# Fitting a nanobody to the helix and strand edge of LSm6

The site on LSm6, a U6 snRNA-associated Sm-like protein, posed a mixed chemical problem. A binder had to cover a hydrophobic face formed by Pro8, Phe11, Leu12 and Met41, satisfy the backbone groups of a strand edge from Leu71 to Leu75, and accommodate the positive charges of Arg18, Arg72 and Lys77.

Target sequence: MSLRKQTPSDFLKQIIGRPVVVKLNSGVDYRGVLACLDGYMNIALEQTEEYVNGQLKNKYGDAFIQGNNVLRLCLKKKTKKPTIF

Starting nanobody (VHH): QVQLVESGGGVVQPGRSLRLSCAASGSVDGIVIMGWYRQAPGKQRELVASIEVGSGKTNYADSVKGRFTISRDNSKNTMYLQMNSLKPEDTAVYYCYAVVYRDDDEDEESLYKYWGQGTQVTVSS

The two are predicted to dock like this:
Amino acid sequence: MSLRKQTPSDFLKQIIGRPVVVKLNSGVDYRGVLACLDGYMNIALEQTEEYVNGQLKNKYGDAFIQGNNVLRLCLKKKTKKPTIF
Amino acid sequence: QVQLVESGGGVVQPGRSLRLSCAASGSVDGIVIMGWYRQAPGKQRELVASIEVGSGKTNYADSVKGRFTISRDNSKNTMYLQMNSLKPEDTAVYYCYAVVYRDDDEDEESLYKYWGQGTQVTVSS
Repeated sequence: MSLRKQTPSDFLKQIIGRPVVVKLNSGVDYRGVLACLDGYMNIALEQTEEYVNGQLKNKYGDAFIQGNNVLRLCLKKKTKKPTIF
Repeated sequence: QVQLVESGGGVVQPGRSLRLSCAASGSVDGIVIMGWYRQAPGKQRELVASIEVGSGKTNYADSVKGRFTISRDNSKNTMYLQMNSLKPEDTAVYYCYAVVYRDDDEDEESLYKYWGQGTQVTVSS
């Protein structure tokens, strides 16, 4: 049996449509649904919210983030423990 | 962590060629994309070229198509940018970048973007 190697491009396709957090070099975070990611790390998001210092500052519908401003893109694997208050 | 070291920048006359190199070290197994940006004085940083690791798929900015070629030597984790038919408009600091997949701790996975320090390319008489 030959296992198909998961290539870097396979991973990039698999994350489309997932909720992500895009962290910029400036310290601003954008949360949204990943609509597109290209080889320059340009990112298109849907249902986008802008956060600064953990506080929601703006909401946008569709947003485009230039790759040169991106520090990292984060995805959650599992449901975290609920916050208890 | 991934460290990127550029080399090969310099001063050349119009019409000449130059080859940039970007050597990756550290946690290189997670690299999914490598590529180049450039920034000329007084201008925004712009896309130049990218290469997807594994597939070898390349992308180029329209301004460099047909003149620049990106390639990668998998055995050395080194990426190259061959720049032919150079023009004064190509004068810029060229930055190597890498996009690295990491399976962060229990709750997250991420794509990190790492940058090199940049290498100056000057095309002038």

All structures and changes in binding described here came from computation, with nothing measured. Residues are numbered sequentially along each chain, not by an antibody scheme. Each candidate was made from, and compared with, the best design so far, called the baseline.

## The hydrophobic face and its rim

Leu111Met, in CDR3, was predicted to impair binding severely. The leucine had rested against the target's Phe11 and shared a backbone hydrogen bond with its Leu73. Methionine kept both contacts and also touched Leu12, Met41 and Leu73, so more contact did not mean a better fit. Its flexible, unbranched chain may have suited the hollow less well.

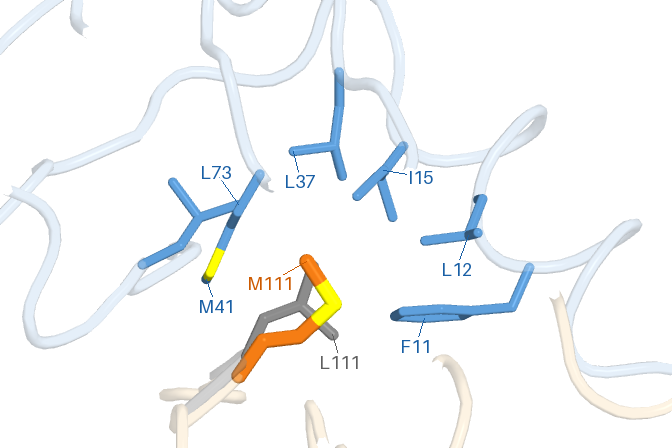
Leu111Met near Phe11, Leu12, Met41 and Leu73, with the old side chain gray, the new one orange and target residues blue. Here and below, any dashes link polar atoms that lie close in one sampled model; the text follows the consensus of the predictions, so the two can differ.

With Val99Leu, also in CDR3, computed binding went down. Both side chains lay against the target's Met41, but the binder's Tyr37 lost its contacts with Asn68, and its Ser50 lost Gly39. Despite new contacts elsewhere, the extra carbon may have nudged the surfaces out of alignment.

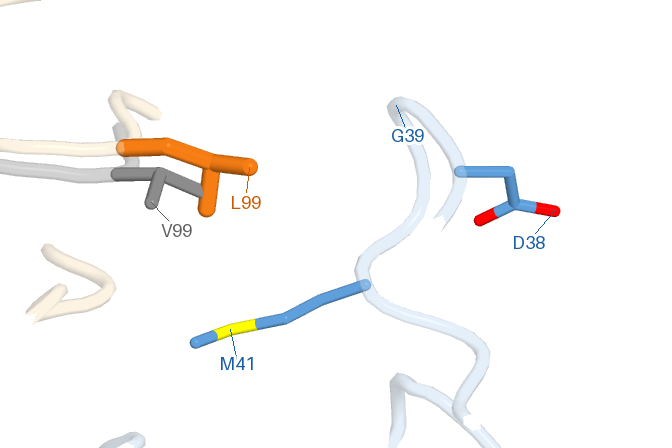
Val99Leu beside target Asp38, Gly39 and Met41.

Gly54Tyr, in CDR2, left predicted affinity about the same. Glycine had only grazed the target's Pro8, whereas the ring lay against Pro8 and Ser9. Covering this rim brought no clear benefit, and the starting design remained the baseline.

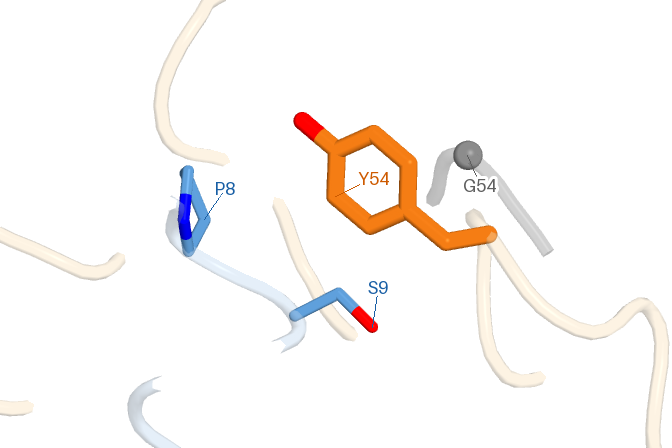
Gly54Tyr beside target Pro8 and Ser9.

## The CDR3 loop and strand

Asp105Ser was predicted to improve binding and entered the baseline. The aspartate had only brushed the target's Lys77, while the serine version formed a hydrogen bond to it involving the backbone. Removing one charge from a very acidic stretch may have let the loop settle more comfortably.

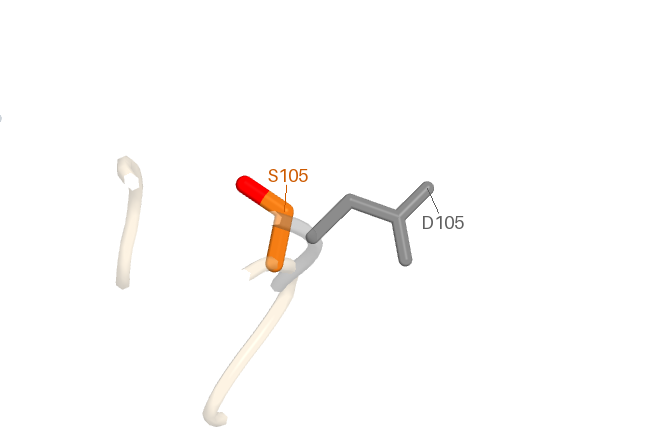
Asp105Ser, with no target residue close enough to be drawn.

Next door, Glu106Gln made no real difference to computed binding and was not kept. Both residues had only marginal contact with the target's Lys77, so removing a negative charge was not enough in itself.

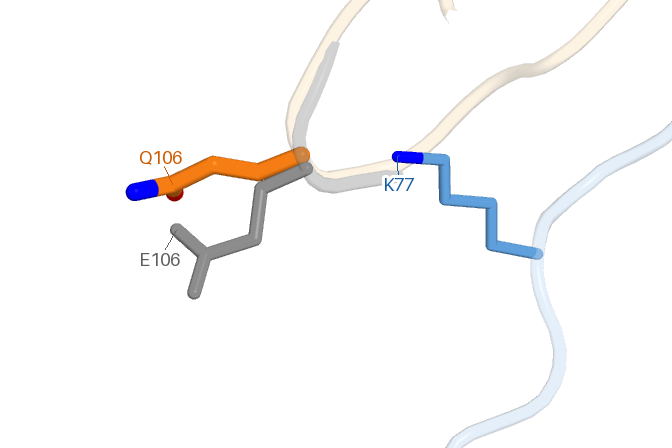
Glu106Gln near target Lys77.

Predicted affinity decreased sharply with Leu111Ile, so leucine stayed. Isoleucine retained the backbone bond to the target's Leu73 and the contacts with Phe11 and Leu73, but traded Leu12 for Met41. The binder's Ser50 also lost Gly39. Since methionine and isoleucine are both hydrophobic and close to leucine in size, the hollow probably selected for leucine's particular shape.

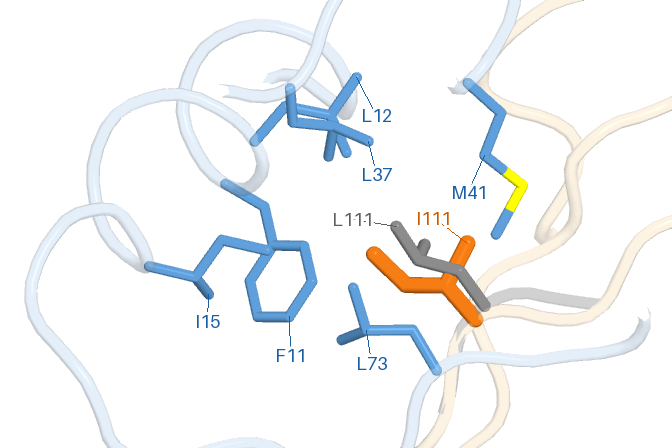
Leu111Ile among target Phe11, Leu12, Met41 and Leu73.

## CDR1 and CDR2 at the helix and the Tyr40 loop

Ile33Phe, in CDR1, gave higher predicted affinity and was carried forward. The ring kept isoleucine's contacts with the target's Leu12 and Gly39 and reached Asp38. The target's Tyr40 also gained packing from the binder's Tyr37 and Tyr97 and a hydrogen bond from its Asn59. A flat ring can lie closely over glycine, which may have helped seat the whole loop.

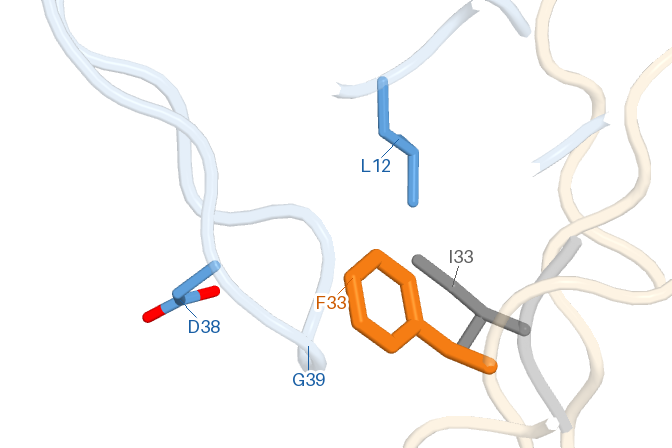
Ile33Phe beside target Leu12, Asp38 and Gly39.

Computed binding held level with Gly54Lys, which was dropped. Glycine had no consistent target contact in this baseline, and lysine merely skimmed Ser9. As with tyrosine, the result suggested a tolerant position at the edge.

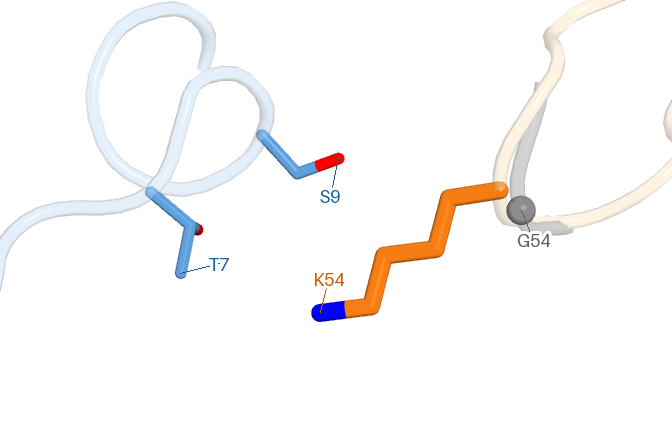
Gly54Lys near target Thr7 and Ser9.

For Ser50Gln, in CDR2, predicted affinity was far lower, and serine was retained. Both residues touched the target's Gly39 and Tyr40. However, the binder's framework Tyr37 lost its hydrogen bonds to the backbones of Tyr40 and Asn68, along with its packing against Tyr40. The likely cost was this disruption of a neighbor's polar network.

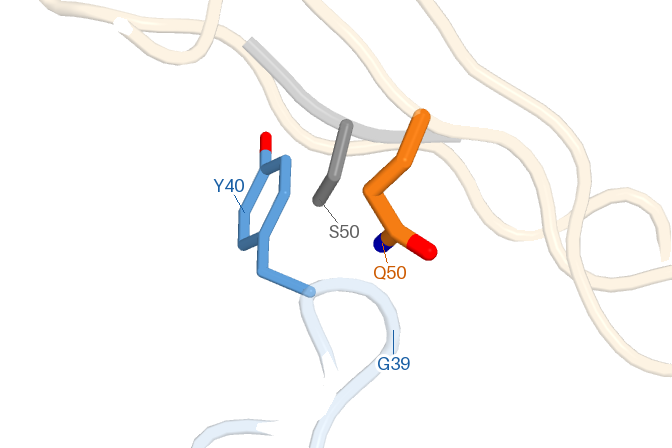
Ser50Gln beside target Gly39 and Tyr40.

## CDR3 side chains along the strand and loop

Glu108Trp produced no clear change in predicted affinity. It exchanged a salt bridge with the target's Arg72 for packing along Cys74, Leu75 and Lys76. The two may have offset each other, or neither mattered much. The baseline kept glutamate.

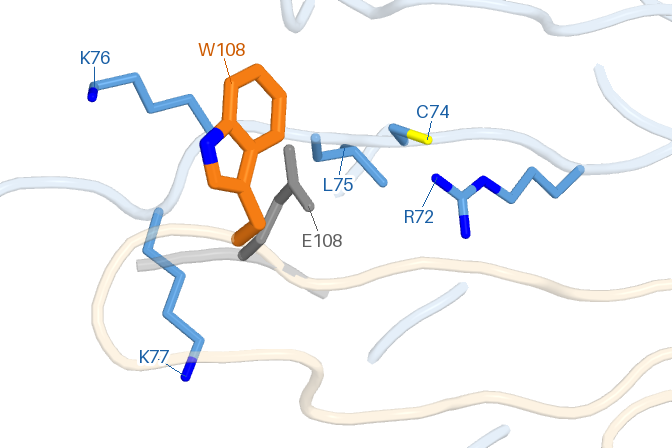
Glu108Trp near target Arg72, Cys74, Leu75 and Lys76.

Tyr112Gly also left computed binding roughly where it was and was not adopted. The tyrosine had lain against the target's Arg72 and hydrogen-bonded to it, whereas glycine made only faint contact with Met41, Leu71 and Arg72. The binder's Ser110 and Leu111 gained contacts with the strand, perhaps compensating, but the ring appeared dispensable.

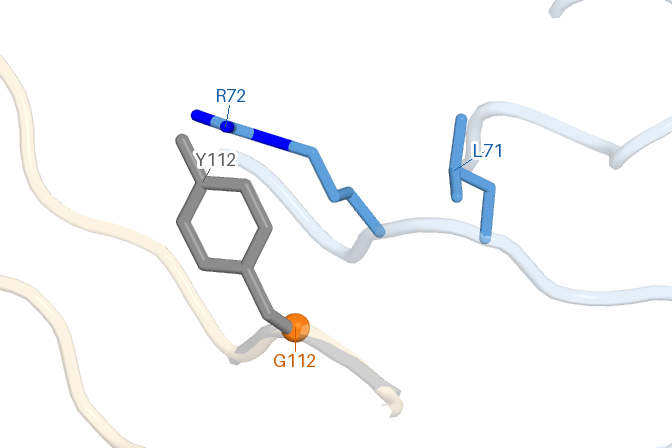
Tyr112Gly beside target Leu71 and Arg72.

With Glu109Val, predicted affinity was essentially unchanged, and glutamate stayed. Valine preserved the backbone hydrogen bond with the target's Leu75 and the contacts with Phe11 and Lys77, adding some packing against Leu75. Main-chain pairing, which either residue could supply, seemed to be this position's chief job.

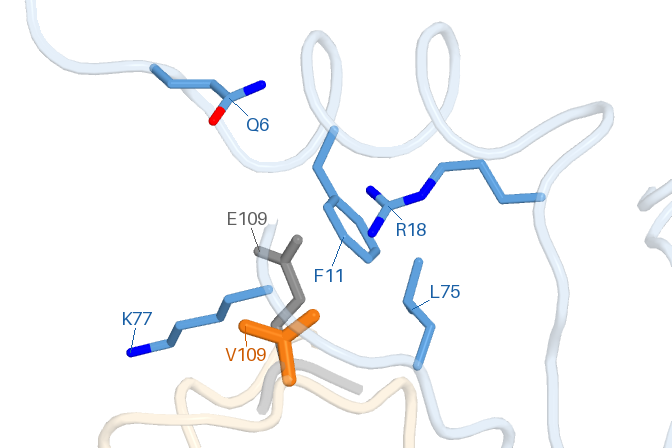
Glu109Val near target Phe11, Arg18, Leu75 and Lys77.

Tyr97Phe was predicted to be neutral for binding and was set aside. Removing the hydroxyl eliminated a hydrogen bond to the backbone of the target's Gly39, but the ring still lay against Tyr40 and now against Gly39 too. That bond apparently offered little over plain aromatic packing.

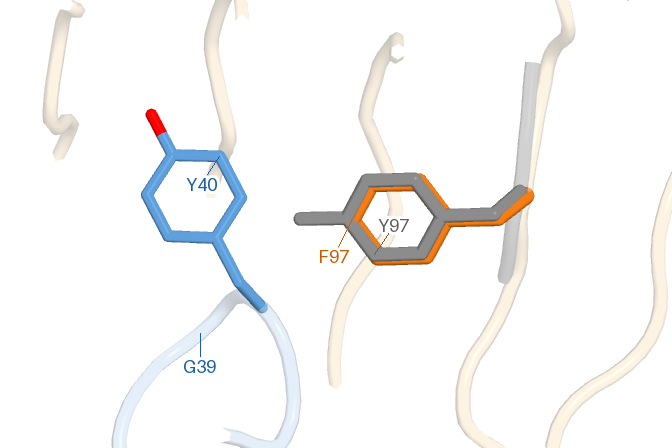
Tyr97Phe beside target Gly39 and Tyr40.

## CDR1 and the target's N-terminal end

Predicted affinity increased with Val32Met, which joined Asp105Ser and Ile33Phe in the baseline. Valine had touched the target's Pro8 and Leu12, and the longer methionine reached Phe11 as well. The binder's Phe33 and Glu52 gained contact with Pro8, and Glu52 bonded to the backbone of Ser9. Fuller coverage of the helix plausibly outweighed the contacts lost at the target's Asp38, Gly39 and Asn68.

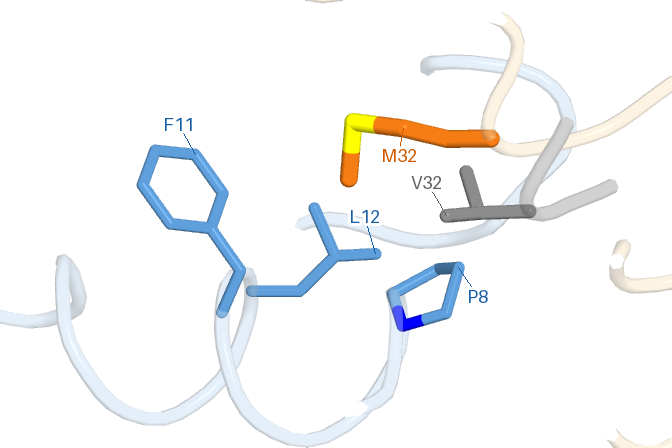
Val32Met against target Pro8, Phe11 and Leu12.

Gly30Asn had no appreciable effect on computed binding and was not retained. Neither residue made lasting contact with the target, so the added amide had no evident partner.

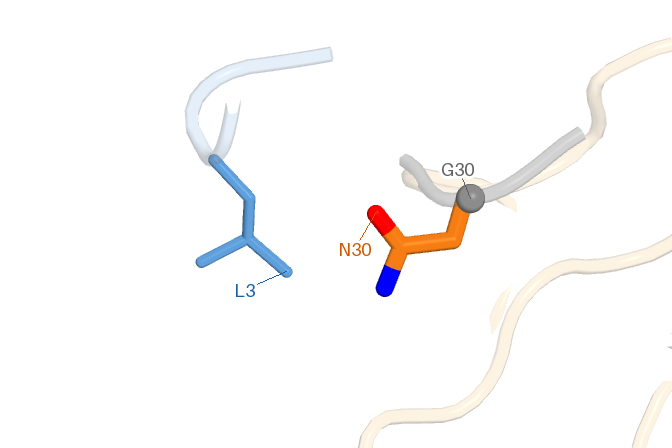
Gly30Asn near target Leu3.

## The strand end and the Tyr40 loop

Tried on this newer baseline, Glu109Val again left predicted affinity about level and was not kept. This time it removed a salt bridge with the target's Arg18, while the backbone bond to Leu75 and the packing against Leu75 and Lys77 survived. The binder's Met32 and Tyr101 also picked up contacts with the target's tail. The salt bridge did not appear essential.

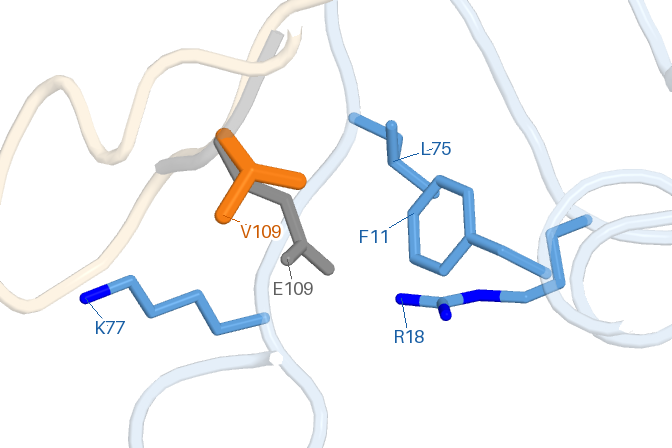
Glu109Val near target Phe11, Arg18, Leu75 and Lys77.

Ser50Arg barely moved computed binding, and serine remained. Arginine kept serine's contact with the target's Tyr40 and added Gly39, without costing the binder's Tyr37 any contacts. Size alone therefore could not explain the glutamine result. The baselines differed, and the contacts did not reveal why arginine was accommodated.

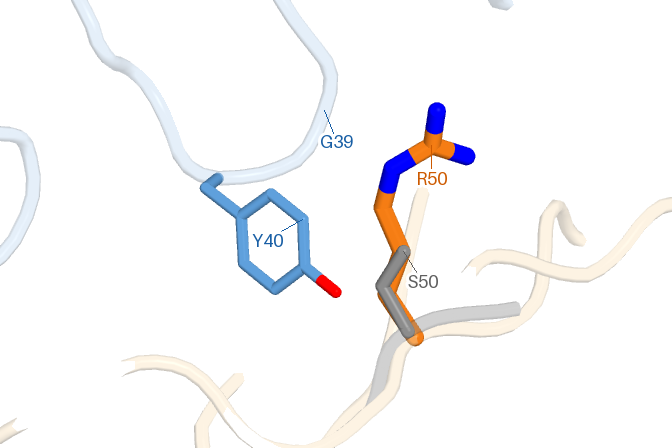
Ser50Arg beside target Gly39 and Tyr40.

## What this target wants from a binder

The best design overall was Val32Met + Ile33Phe + Asp105Ser, with a confidently modelled interface and far higher predicted affinity than the start.

Final sequence: QVQLVESGGGVVQPGRSLRLSCAASGSVDGIMFMGWYRQAPGKQRELVASIEVGSGKTNYADSVKGRFTISRDNSKNTMYLQMNSLKPEDTAVYYCYAVVYRDDSEDEESLYKYWGQGTQVTVSS

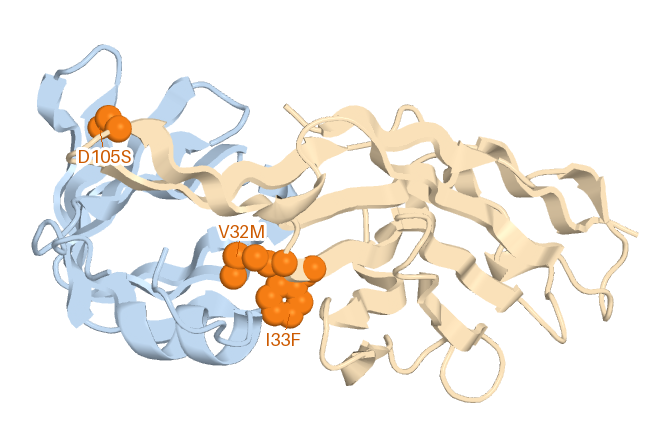
The final complex, with the target pale blue, the binder pale orange and the side chains that differ from the start as orange spheres.

The predictions favored larger hydrophobic side chains in CDR1: methionine at binder position 32, spanning the target's Pro8, Phe11 and Leu12, and phenylalanine at 33, bridging the helix and Gly39. In CDR3 they favored leucine at 111, the compact valine at 99 against the target's Met41, and a small, neutral serine at 105.

The modelled interface also rested on backbone hydrogen bonds from binder residues 107, 109, 111 and 113 to the target's Lys77, Leu75, Leu73 and Leu71. The binder's Tyr37, Leu47, Ser50, Asn59 and Tyr97 surrounded the target's Tyr40, and either tyrosine or phenylalanine served at 97. Tyr37 was never mutated, but both Val99Leu and Ser50Gln disturbed it, making it a contact to watch.

The predictions argued against methionine or isoleucine at 111, leucine at 99 and glutamine at 50. Positions 30, 54, 106, 108, 109 and 112 tolerated the substitutions tried without gaining from them. Overall, the predictions favored a close fit to the hydrophobic face, with the strand pairing intact, over extra contacts at the rim or the salt bridges that were tested.